The target was orotidine 5'-phosphate decarboxylase from Rhodobacterales, possibly a single domain of it. Its binding site was mainly helical, with a short stretch of strand and a loop residue alongside.

Target sequence: MQTIRLGDVRYNAQIGAFEARVDVDRNGTTYRYPCQVAGPIDMDSGHVRAGLTRHAMRMSDSGASLWSHL

Starting antibody Fv: VH: QVQLQQSGAELMKPGASVKISCKSTGYTFTNSSMEWIKQRPGHGLEWIGEIYVRNGIINYNEKFKGKATFTADTSSNTAYMQLSSLTFEDSAVYYCARTDELGPLGPMDYWGQGTSVTVSS VL: DIVMTQSPSSLSASLGGRVTITCKASQDVLNFVGWYQHRPGKGPRLLIHYSDILQPGIPSRFSGGGSGRDYSFNISNLEPEDIATYYCLQYLSSDTFGGGTKLEIK

Modelled complex:
Amino acid sequence: MQTIRLGDVRYNAQIGAFEARVDVDRNGTTYRYPCQVAGPIDMDSGHVRAGLTRHAMRMSDSGASLWSHL
Amino acid sequence: QVQLQQSGAELMKPGASVKISCKSTGYTFTNSSMEWIKQRPGHGLEWIGEIYVRNGIINYNEKFKGKATFTADTSSNTAYMQLSSLTFEDSAVYYCARTDELGPLGPMDYWGQGTSVTVSS
Amino acid sequence: DIVMTQSPSSLSASLGGRVTITCKASQDVLNFVGWYQHRPGKGPRLLIHYSDILQPGIPSRFSGGGSGRDYSFNISNLEPEDIATYYCLQYLSSDTFGGGTKLEIK
């Protein structure tokens, strides 16, 4: 079972996305992923957090430490 | 209008390989992942895996590692799945489906029509 | 892998009636559940995403809900075109379909 913690959420107007560093605890080790979720700046905050969480889960599943074009 | 057009039905012998194509139109191919799904006769849908078109990162369902290989060709907006070492259990309909990589909450939203692969001696 | 246990495996209902299909996830999937319609001879069609968000162009007689591990899908005012197999999908991690529900209309 993974534990997920979101860092500070910021909006990047240049790419039209919310960004955060997301920590994933896995087998006693914490991995930190740069995550994004695209949407308008007034997007529901619960949806933003859910999208960032999903992005981190998919990055953790792939074994990739960084997806440069996501 | 988003469309995914798959290659036609294949009749194959055990031990051979087959390559299924999925041509995309009506959206920006590089902003998507391409998903592949198997359905054997009388069975439900089974996720094979996905390829992220922009960077080529692939996630396989562990069950299909070594069986399926994904590629994508951005010059033709076409994704491919190759199935190797075919057995009778590989006889199925195979679907491609896209996920909008920039859409935060949606799963596979557009599907191809399916490609039937029949493996027989 | 996250297992999706879908119930029932088949249903029979009358035109104009209402049906409910459920999926239970083996762990919290954070509302990342989609519902698909699969008619014979066609590719699957996405009806609902993120547990309860209706896709554009899908009639409001389709609905979804739930949270955590427990998710439901409803069709009201059943029409002949609703004859299909329905699947839930979790797409939080390594996409997993439920076993499907075959709907017949008598």

Binder residues carry the prefix H: or L: for the heavy or light chain, and target residues carry none. Numbering is sequential along each chain. All structures and binding effects described here were predicted by computation, and none was measured.

At the outset, H:Glu50 and L:Asp95 formed salt bridges with Arg58, CDR-L3 lay along the helical residues from Arg54 to Asp61, and CDR-H3 reached Val37, Met43 and His47. Each candidate was made from the current lead, initially this Fv, and compared with it.

The first substitution, H:Asn55→His, replaced a CDR-H2 residue that grazed Trp67 and Leu70. For this variant, the predicted affinity held steady. Histidine rested against Trp67, and H:Leu102 gained contact with Gln36, but this extra packing apparently counted for little. The starting Fv remained the lead.

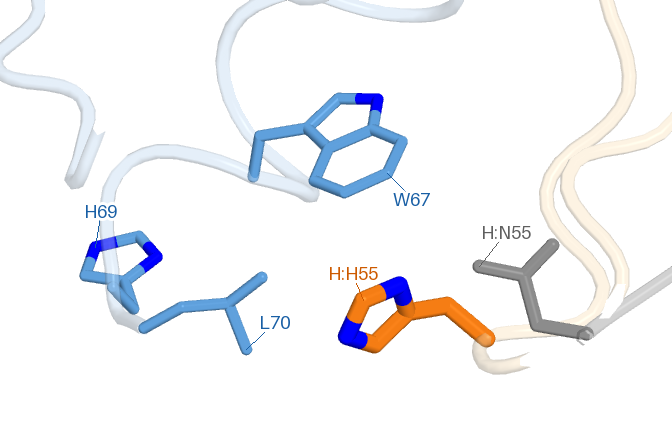
H:Asn55→His near Trp67, His69 and Leu70, with the old side chain in gray, the new one in orange and target residues in blue. Each close-up shows one of several predicted models, with close polar atoms joined by dashes; the text follows the consensus of the predictions, so the two can differ.

In CDR-L3, L:Ser94→Arg altered a residue that hydrogen-bonded to Asp61 through its backbone. So edited, the binder was predicted to bind more strongly, and it became the current lead. Arginine kept that bond, added one to the backbone of Asp61 and packed against the residue. This fuller engagement of Asp61 probably explained the gain.

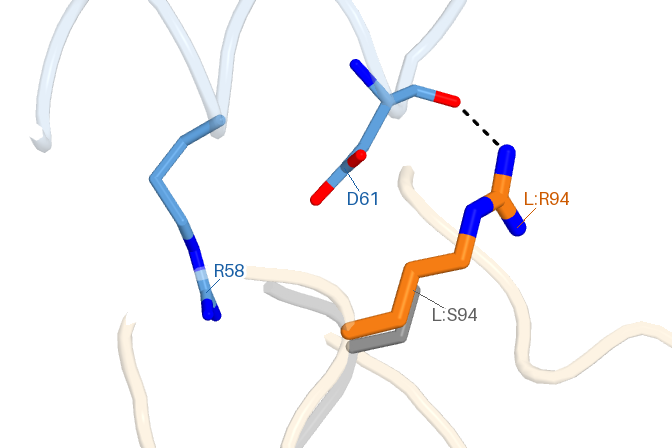
L:Ser94→Arg beside Arg58 and Asp61.

L:Phe32→Tyr added a hydroxyl to a CDR-L1 ring that lay against Ala50 and Arg54. With this substitution, modelled engagement was severely impaired, and phenylalanine was kept. The complex could not be modelled with confidence, so the cause remained uncertain. The hydroxyl may have found neither room nor a hydrogen-bond partner against the helix.

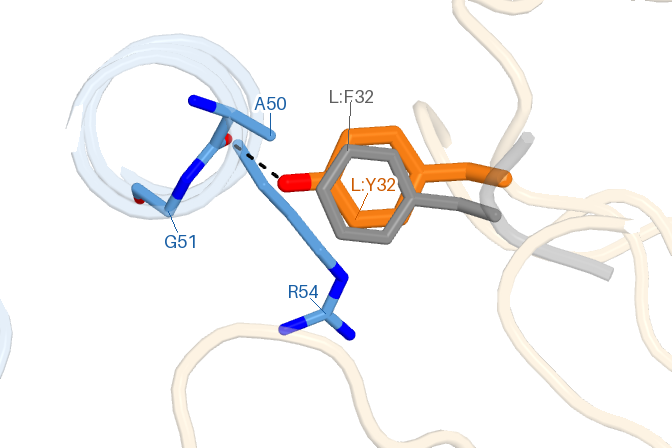
L:Phe32→Tyr with Ala50, Gly51 and Arg54.

The next candidate combined H:Arg54→Ile/L:Phe32→Val/L:Ser93→Gln. H:Arg54 had touched Leu70 and hydrogen-bonded to its backbone, L:Phe32 had covered Ala50 and the target's Arg54, and L:Ser93 had hydrogen-bonded to Asp61. Computed affinity was about the same, and the lead stood.

Isoleucine retained only the packing on Leu70, and valine scarcely reached the helix. Glutamine kept the Asp61 bond, packed against Met57 and Asp61, and bonded through its backbone to Arg58. Among other shifts, H:Tyr52 and H:Leu105 gained packing while L:Arg94 lost its backbone bond to Asp61. Gains and losses may have cancelled.

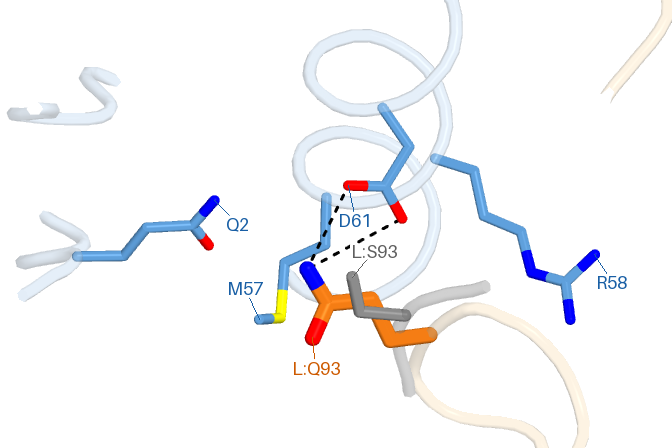
L:Ser93→Gln among Gln2, Met57, Arg58 and Asp61.

H:Asp100→Glu/H:Pro104→Ala/H:Pro107→Ala all fell in CDR-H3. Of the original residues, only H:Pro104 made persistent contact, with Val37 and Met43. The edited binder was expected to bind more strongly, and all three substitutions were carried forward. H:Ala104 touched Met43, the other two still had no stable target partner, and H:Leu102 gained packing against Gln36. Removing the prolines may have let the loop settle against the strand, although no single substitution could be credited.

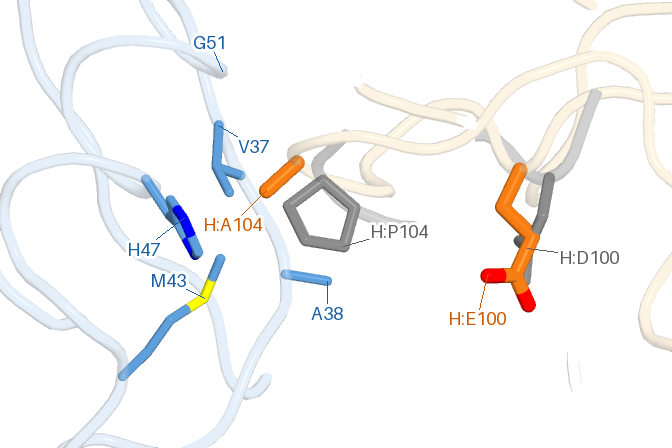
H:Pro104→Ala and H:Asp100→Glu, with Val37, Ala38, Met43, His47 and Gly51.

In H:Ala104→Gly/L:Leu30→Met/L:Leu92→Ser, the alanine had rested on Met43, L:Leu30 had brushed Thr53, and L:Leu92 had packed against Arg54 and Met57. Predicted engagement was impaired, and the set was dropped. Methionine gained packing on Thr53 and Met57, but glycine and serine made only glancing contacts. Loss of nonpolar surface at either shortened position plausibly outweighed the gain.

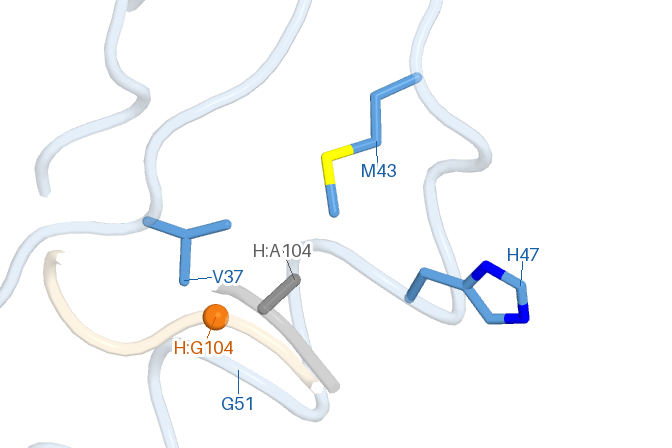
H:Ala104→Gly with Val37, Met43, His47 and Gly51.

L:Leu92→Trp placed a large aromatic group where leucine met Arg54 and Met57. For this variant, modelled affinity was essentially unchanged, and leucine stayed. Tryptophan preserved those contacts and extended to Ile4 and Thr53. The position evidently had room for bulk, but leucine seemed already to cover the surface that mattered.

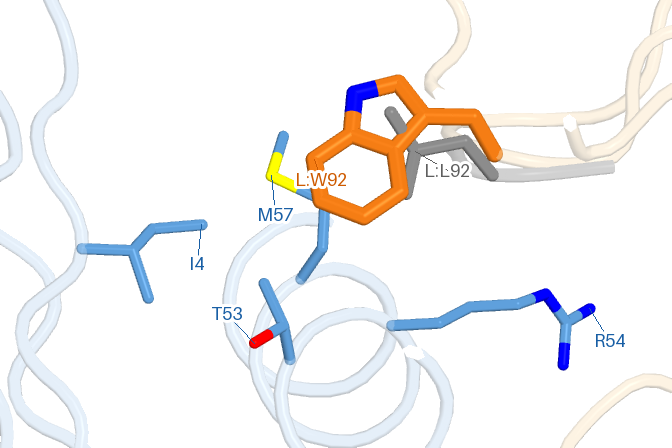
L:Leu92→Trp with Ile4, Thr53, Arg54 and Met57.

H:Leu102→Phe changed a CDR-H3 residue that packed against Gln36 and Ala38 and shared a main-chain hydrogen bond with Ala38. The candidate was predicted to bind about as strongly as the lead and was not adopted. Phenylalanine exchanged packing on Ala38 for His55, and elsewhere L:Arg94 formed a salt bridge with Asp61. The Gln36 contact and the main-chain bond survived, which may explain the tolerance.

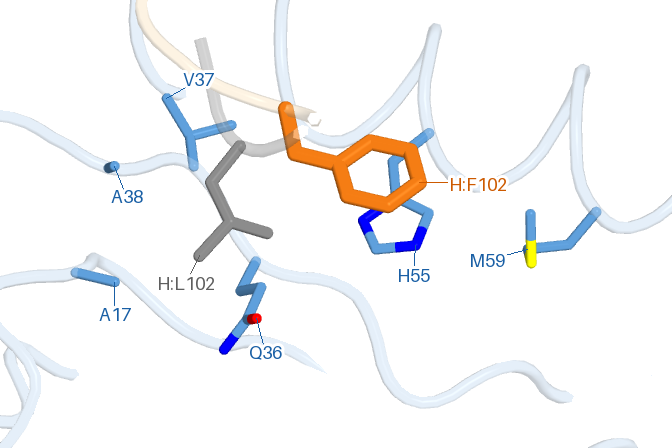
H:Leu102→Phe with nearby target residues, including Gln36, Ala38 and His55.

The adjacent substitution, H:Gly103→Ser, involved a residue with no lasting target contact. Computed engagement was enhanced, and this candidate became the current lead. Serine likewise had no regular partner on the target, while L:Arg94 gained a salt bridge with Asp61 and H:Ala104 lost contact with Met43. These changes did not readily explain the result, since the same bridge had just appeared without benefit. Serine, being less flexible than glycine, may have steadied the loop.

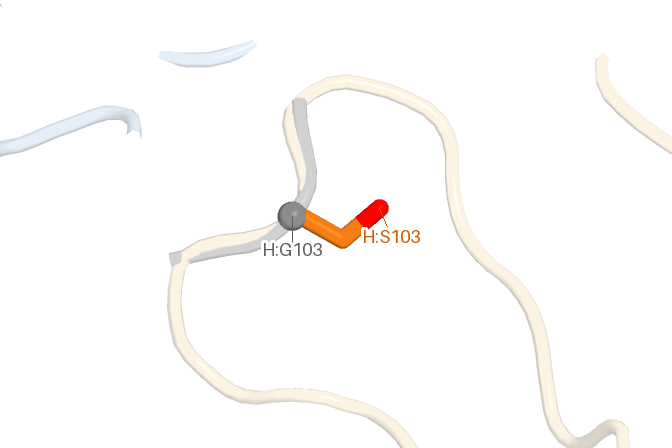
H:Gly103→Ser, with no target residue near enough to be drawn.

L:Arg94→Tyr replaced a residue that now held Asp61 by hydrogen bonds, packing and a salt bridge. Predicted affinity held steady, and arginine was retained. Tyrosine gave up the salt bridge but kept the other interactions and added a backbone bond to Arg58. A positive charge therefore seemed dispensable here.

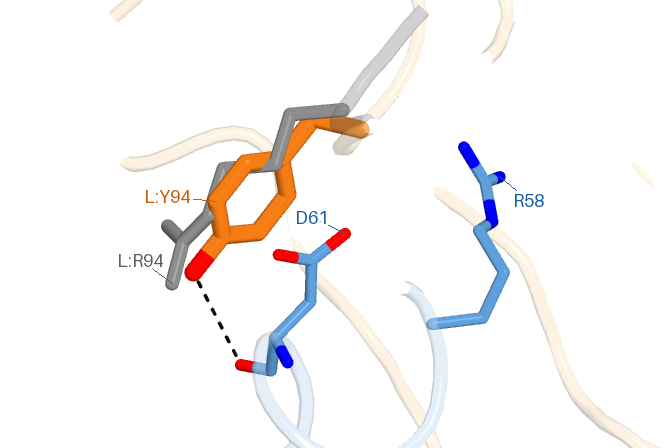
L:Arg94→Tyr beside Arg58 and Asp61.

In CDR-L2, L:Tyr50→Leu exchanged a ring lying on Ala50 for a branched aliphatic chain. The resulting binder was expected to bind less strongly and was set aside. Leucine contacted His47 instead, and H:Leu102 lost its packing on Ala38, although H:Tyr52 and L:Leu30 gained contacts. The broad ring probably covered the small Ala50 side chain better than leucine could.

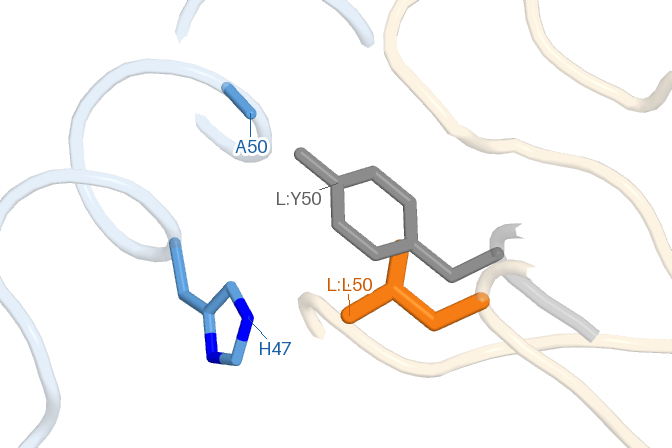
L:Tyr50→Leu with His47 and Ala50.

H:Ile58→Ala shortened a CDR-H2 residue that only skimmed Ser62. Modelled engagement was preserved, and the lead was unchanged. Alanine remained just as peripheral, while neighbouring H:Asn59 lost its hydrogen bonds to the backbone of Arg58 and Ser62. Neither those bonds nor the isoleucine side chain appeared essential.

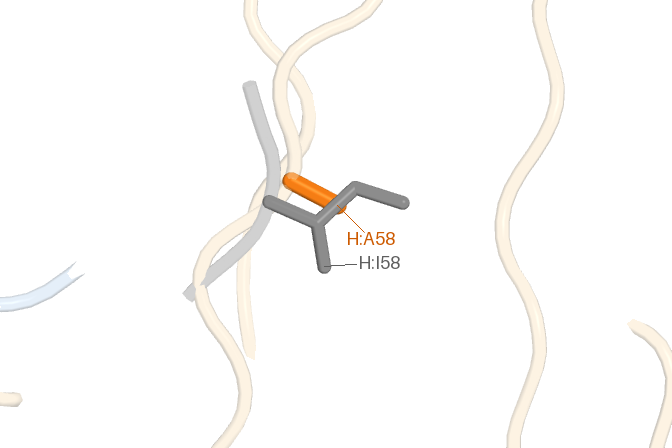
H:Ile58→Ala, with no target residue within drawing range.

L:Arg94→Pro put a cyclic residue where arginine engaged Asp61 through both backbone and side chain. For this variant, computed affinity declined, and arginine stayed. Proline made only faint contact with Asp61, and H:Asn59 lost its bonds to the target backbone, though L:Ser93 gained packing. Proline has no amide hydrogen to donate and little reach, so the combined loss of bonding and packing at Asp61 was the likely cause.

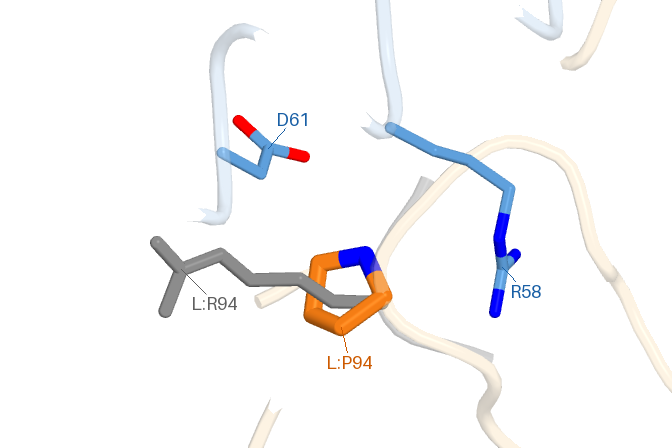
L:Arg94→Pro beside Arg58 and Asp61.

H:Leu105→Tyr altered the CDR-H3 residue that leaned on His47. With this substitution, the binder was predicted to bind less strongly, so leucine was kept. Tyrosine still packed against His47 and also hydrogen-bonded to it, while H:Tyr52 gained a bond to Arg58. The contacts did not account for the decline, though accommodating a larger, more polar group may have cost more than the new bonds returned.

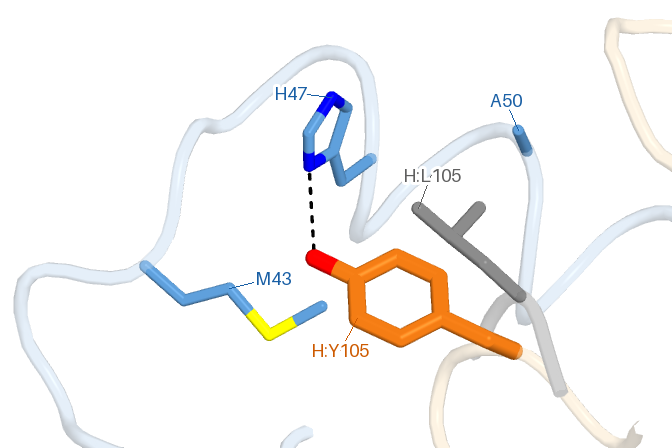
H:Leu105→Tyr with Met43, His47 and Ala50.

L:Leu92→Gln introduced a polar side chain of similar size where leucine lay against Arg54 and Met57. Predicted engagement was impaired, and the candidate was discarded. Glutamine only grazed Arg54, Met57 and Arg58. Together with the tolerated tryptophan and the poorer serine-containing combination, this suggested a need for hydrophobic surface against the methionine and the aliphatic stem of Arg54.

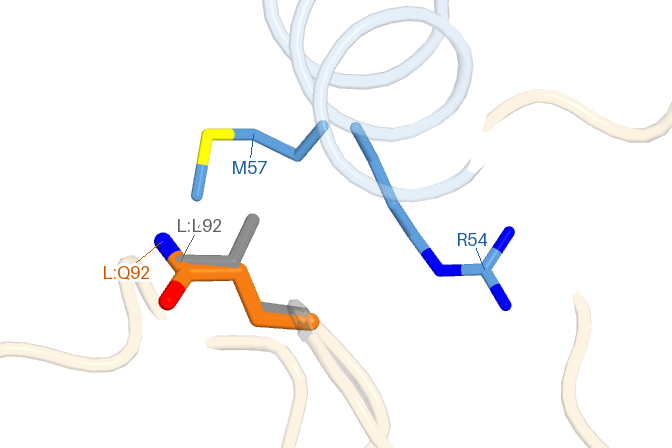
L:Leu92→Gln with Arg54 and Met57.

L:Arg94→Lys exchanged the arginine paired with Asp61 for another long cation. Modelled affinity stayed about level, and the lead stood. Lysine kept the hydrogen bond from its own backbone and the packing on Asp61, without the salt bridge or the bond to the target backbone. Arginine, tyrosine and lysine all shared this packing, whereas serine and proline lacked it, making it the likeliest useful feature.

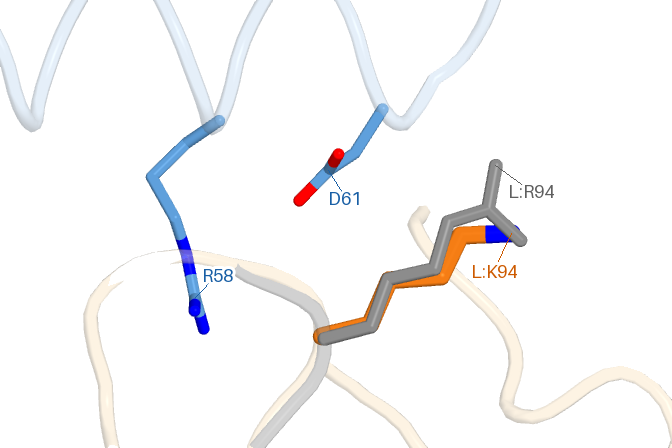
L:Arg94→Lys beside Arg58 and Asp61.

H:Tyr52→Asp/H:Asn59→His/L:Tyr50→Met spanned both chains. H:Tyr52 had lightly touched Arg58, and L:Tyr50 had covered Ala50. H:Asn59 had bonded to the backbone of Arg58 and Ser62 while packing against Asp61 and Ser62. This candidate was predicted to bind far less strongly and was rejected.

Aspartate found no stable contact, histidine and methionine made only marginal ones, and the Fv shifted on the target. H:Glu101 gained a salt bridge with Arg58, but H:Leu102 lost its packing on Ala38, H:Leu105 its packing on His47, and L:Tyr91 its backbone bond to Arg58. The damage seemed to have spread across the interface and could not be assigned to one substitution.

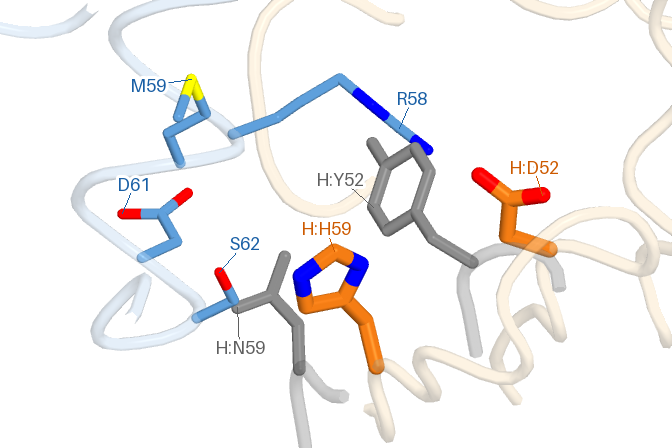
H:Asn59→His and H:Tyr52→Asp, with Arg58, Met59, Asp61 and Ser62.

The best design overall carried H:Asp100→Glu/H:Gly103→Ser/H:Pro104→Ala/H:Pro107→Ala/L:Ser94→Arg. It was predicted to bind far better than the starting Fv, and its interface was modelled with confidence.

Final sequence: VH: QVQLQQSGAELMKPGASVKISCKSTGYTFTNSSMEWIKQRPGHGLEWIGEIYVRNGIINYNEKFKGKATFTADTSSNTAYMQLSSLTFEDSAVYYCARTEELSALGAMDYWGQGTSVTVSS VL: DIVMTQSPSSLSASLGGRVTITCKASQDVLNFVGWYQHRPGKGPRLLIHYSDILQPGIPSRFSGGGSGRDYSFNISNLEPEDIATYYCLQYLSRDTFGGGTKLEIK

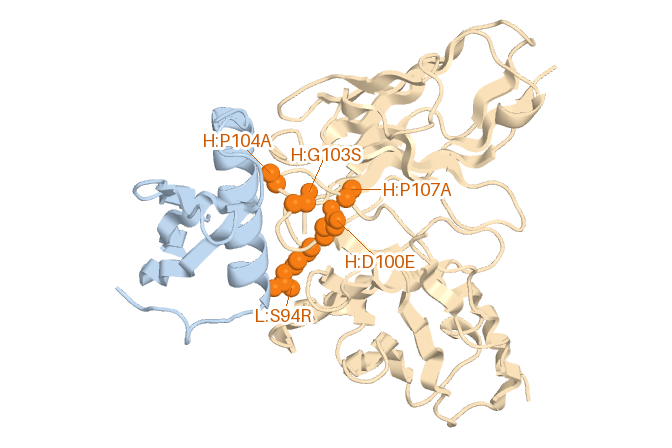
The final complex, with the target in pale blue, the binder in pale orange and the side chains that differ from the start as orange spheres.

The predictions favoured a binder that met the charged helical face with polar groups and flanked them with nonpolar packing. H:Glu50 and L:Asp95 paired with Arg58, and the backbone of L:Tyr91 bonded to Arg54 and Arg58, although these binder positions were never varied. Asp61 was best served by a hydrogen-bonding residue at L:93 and, at L:94, a free backbone amide with a side chain long enough to pack, charged or not. The preferred packing groups were phenylalanine at L:32, tyrosine at L:50, leucine or tryptophan at L:92, leucine or phenylalanine at H:102, and leucine at H:105. CDR-H3 fared best with serine at H:103 and with glutamate at H:100 and alanines at H:104 and H:107, the latter three introduced only as a set.

The models disfavoured tyrosine at L:32 or H:105, leucine at L:50, a polar residue such as glutamine at L:92, proline at L:94, and the joint substitution H:Tyr52→Asp/H:Asn59→His/L:Tyr50→Met. Added contacts alone were a poor guide to predicted affinity, which appeared to depend more on close packing along the helix and on the conformation of CDR-H3.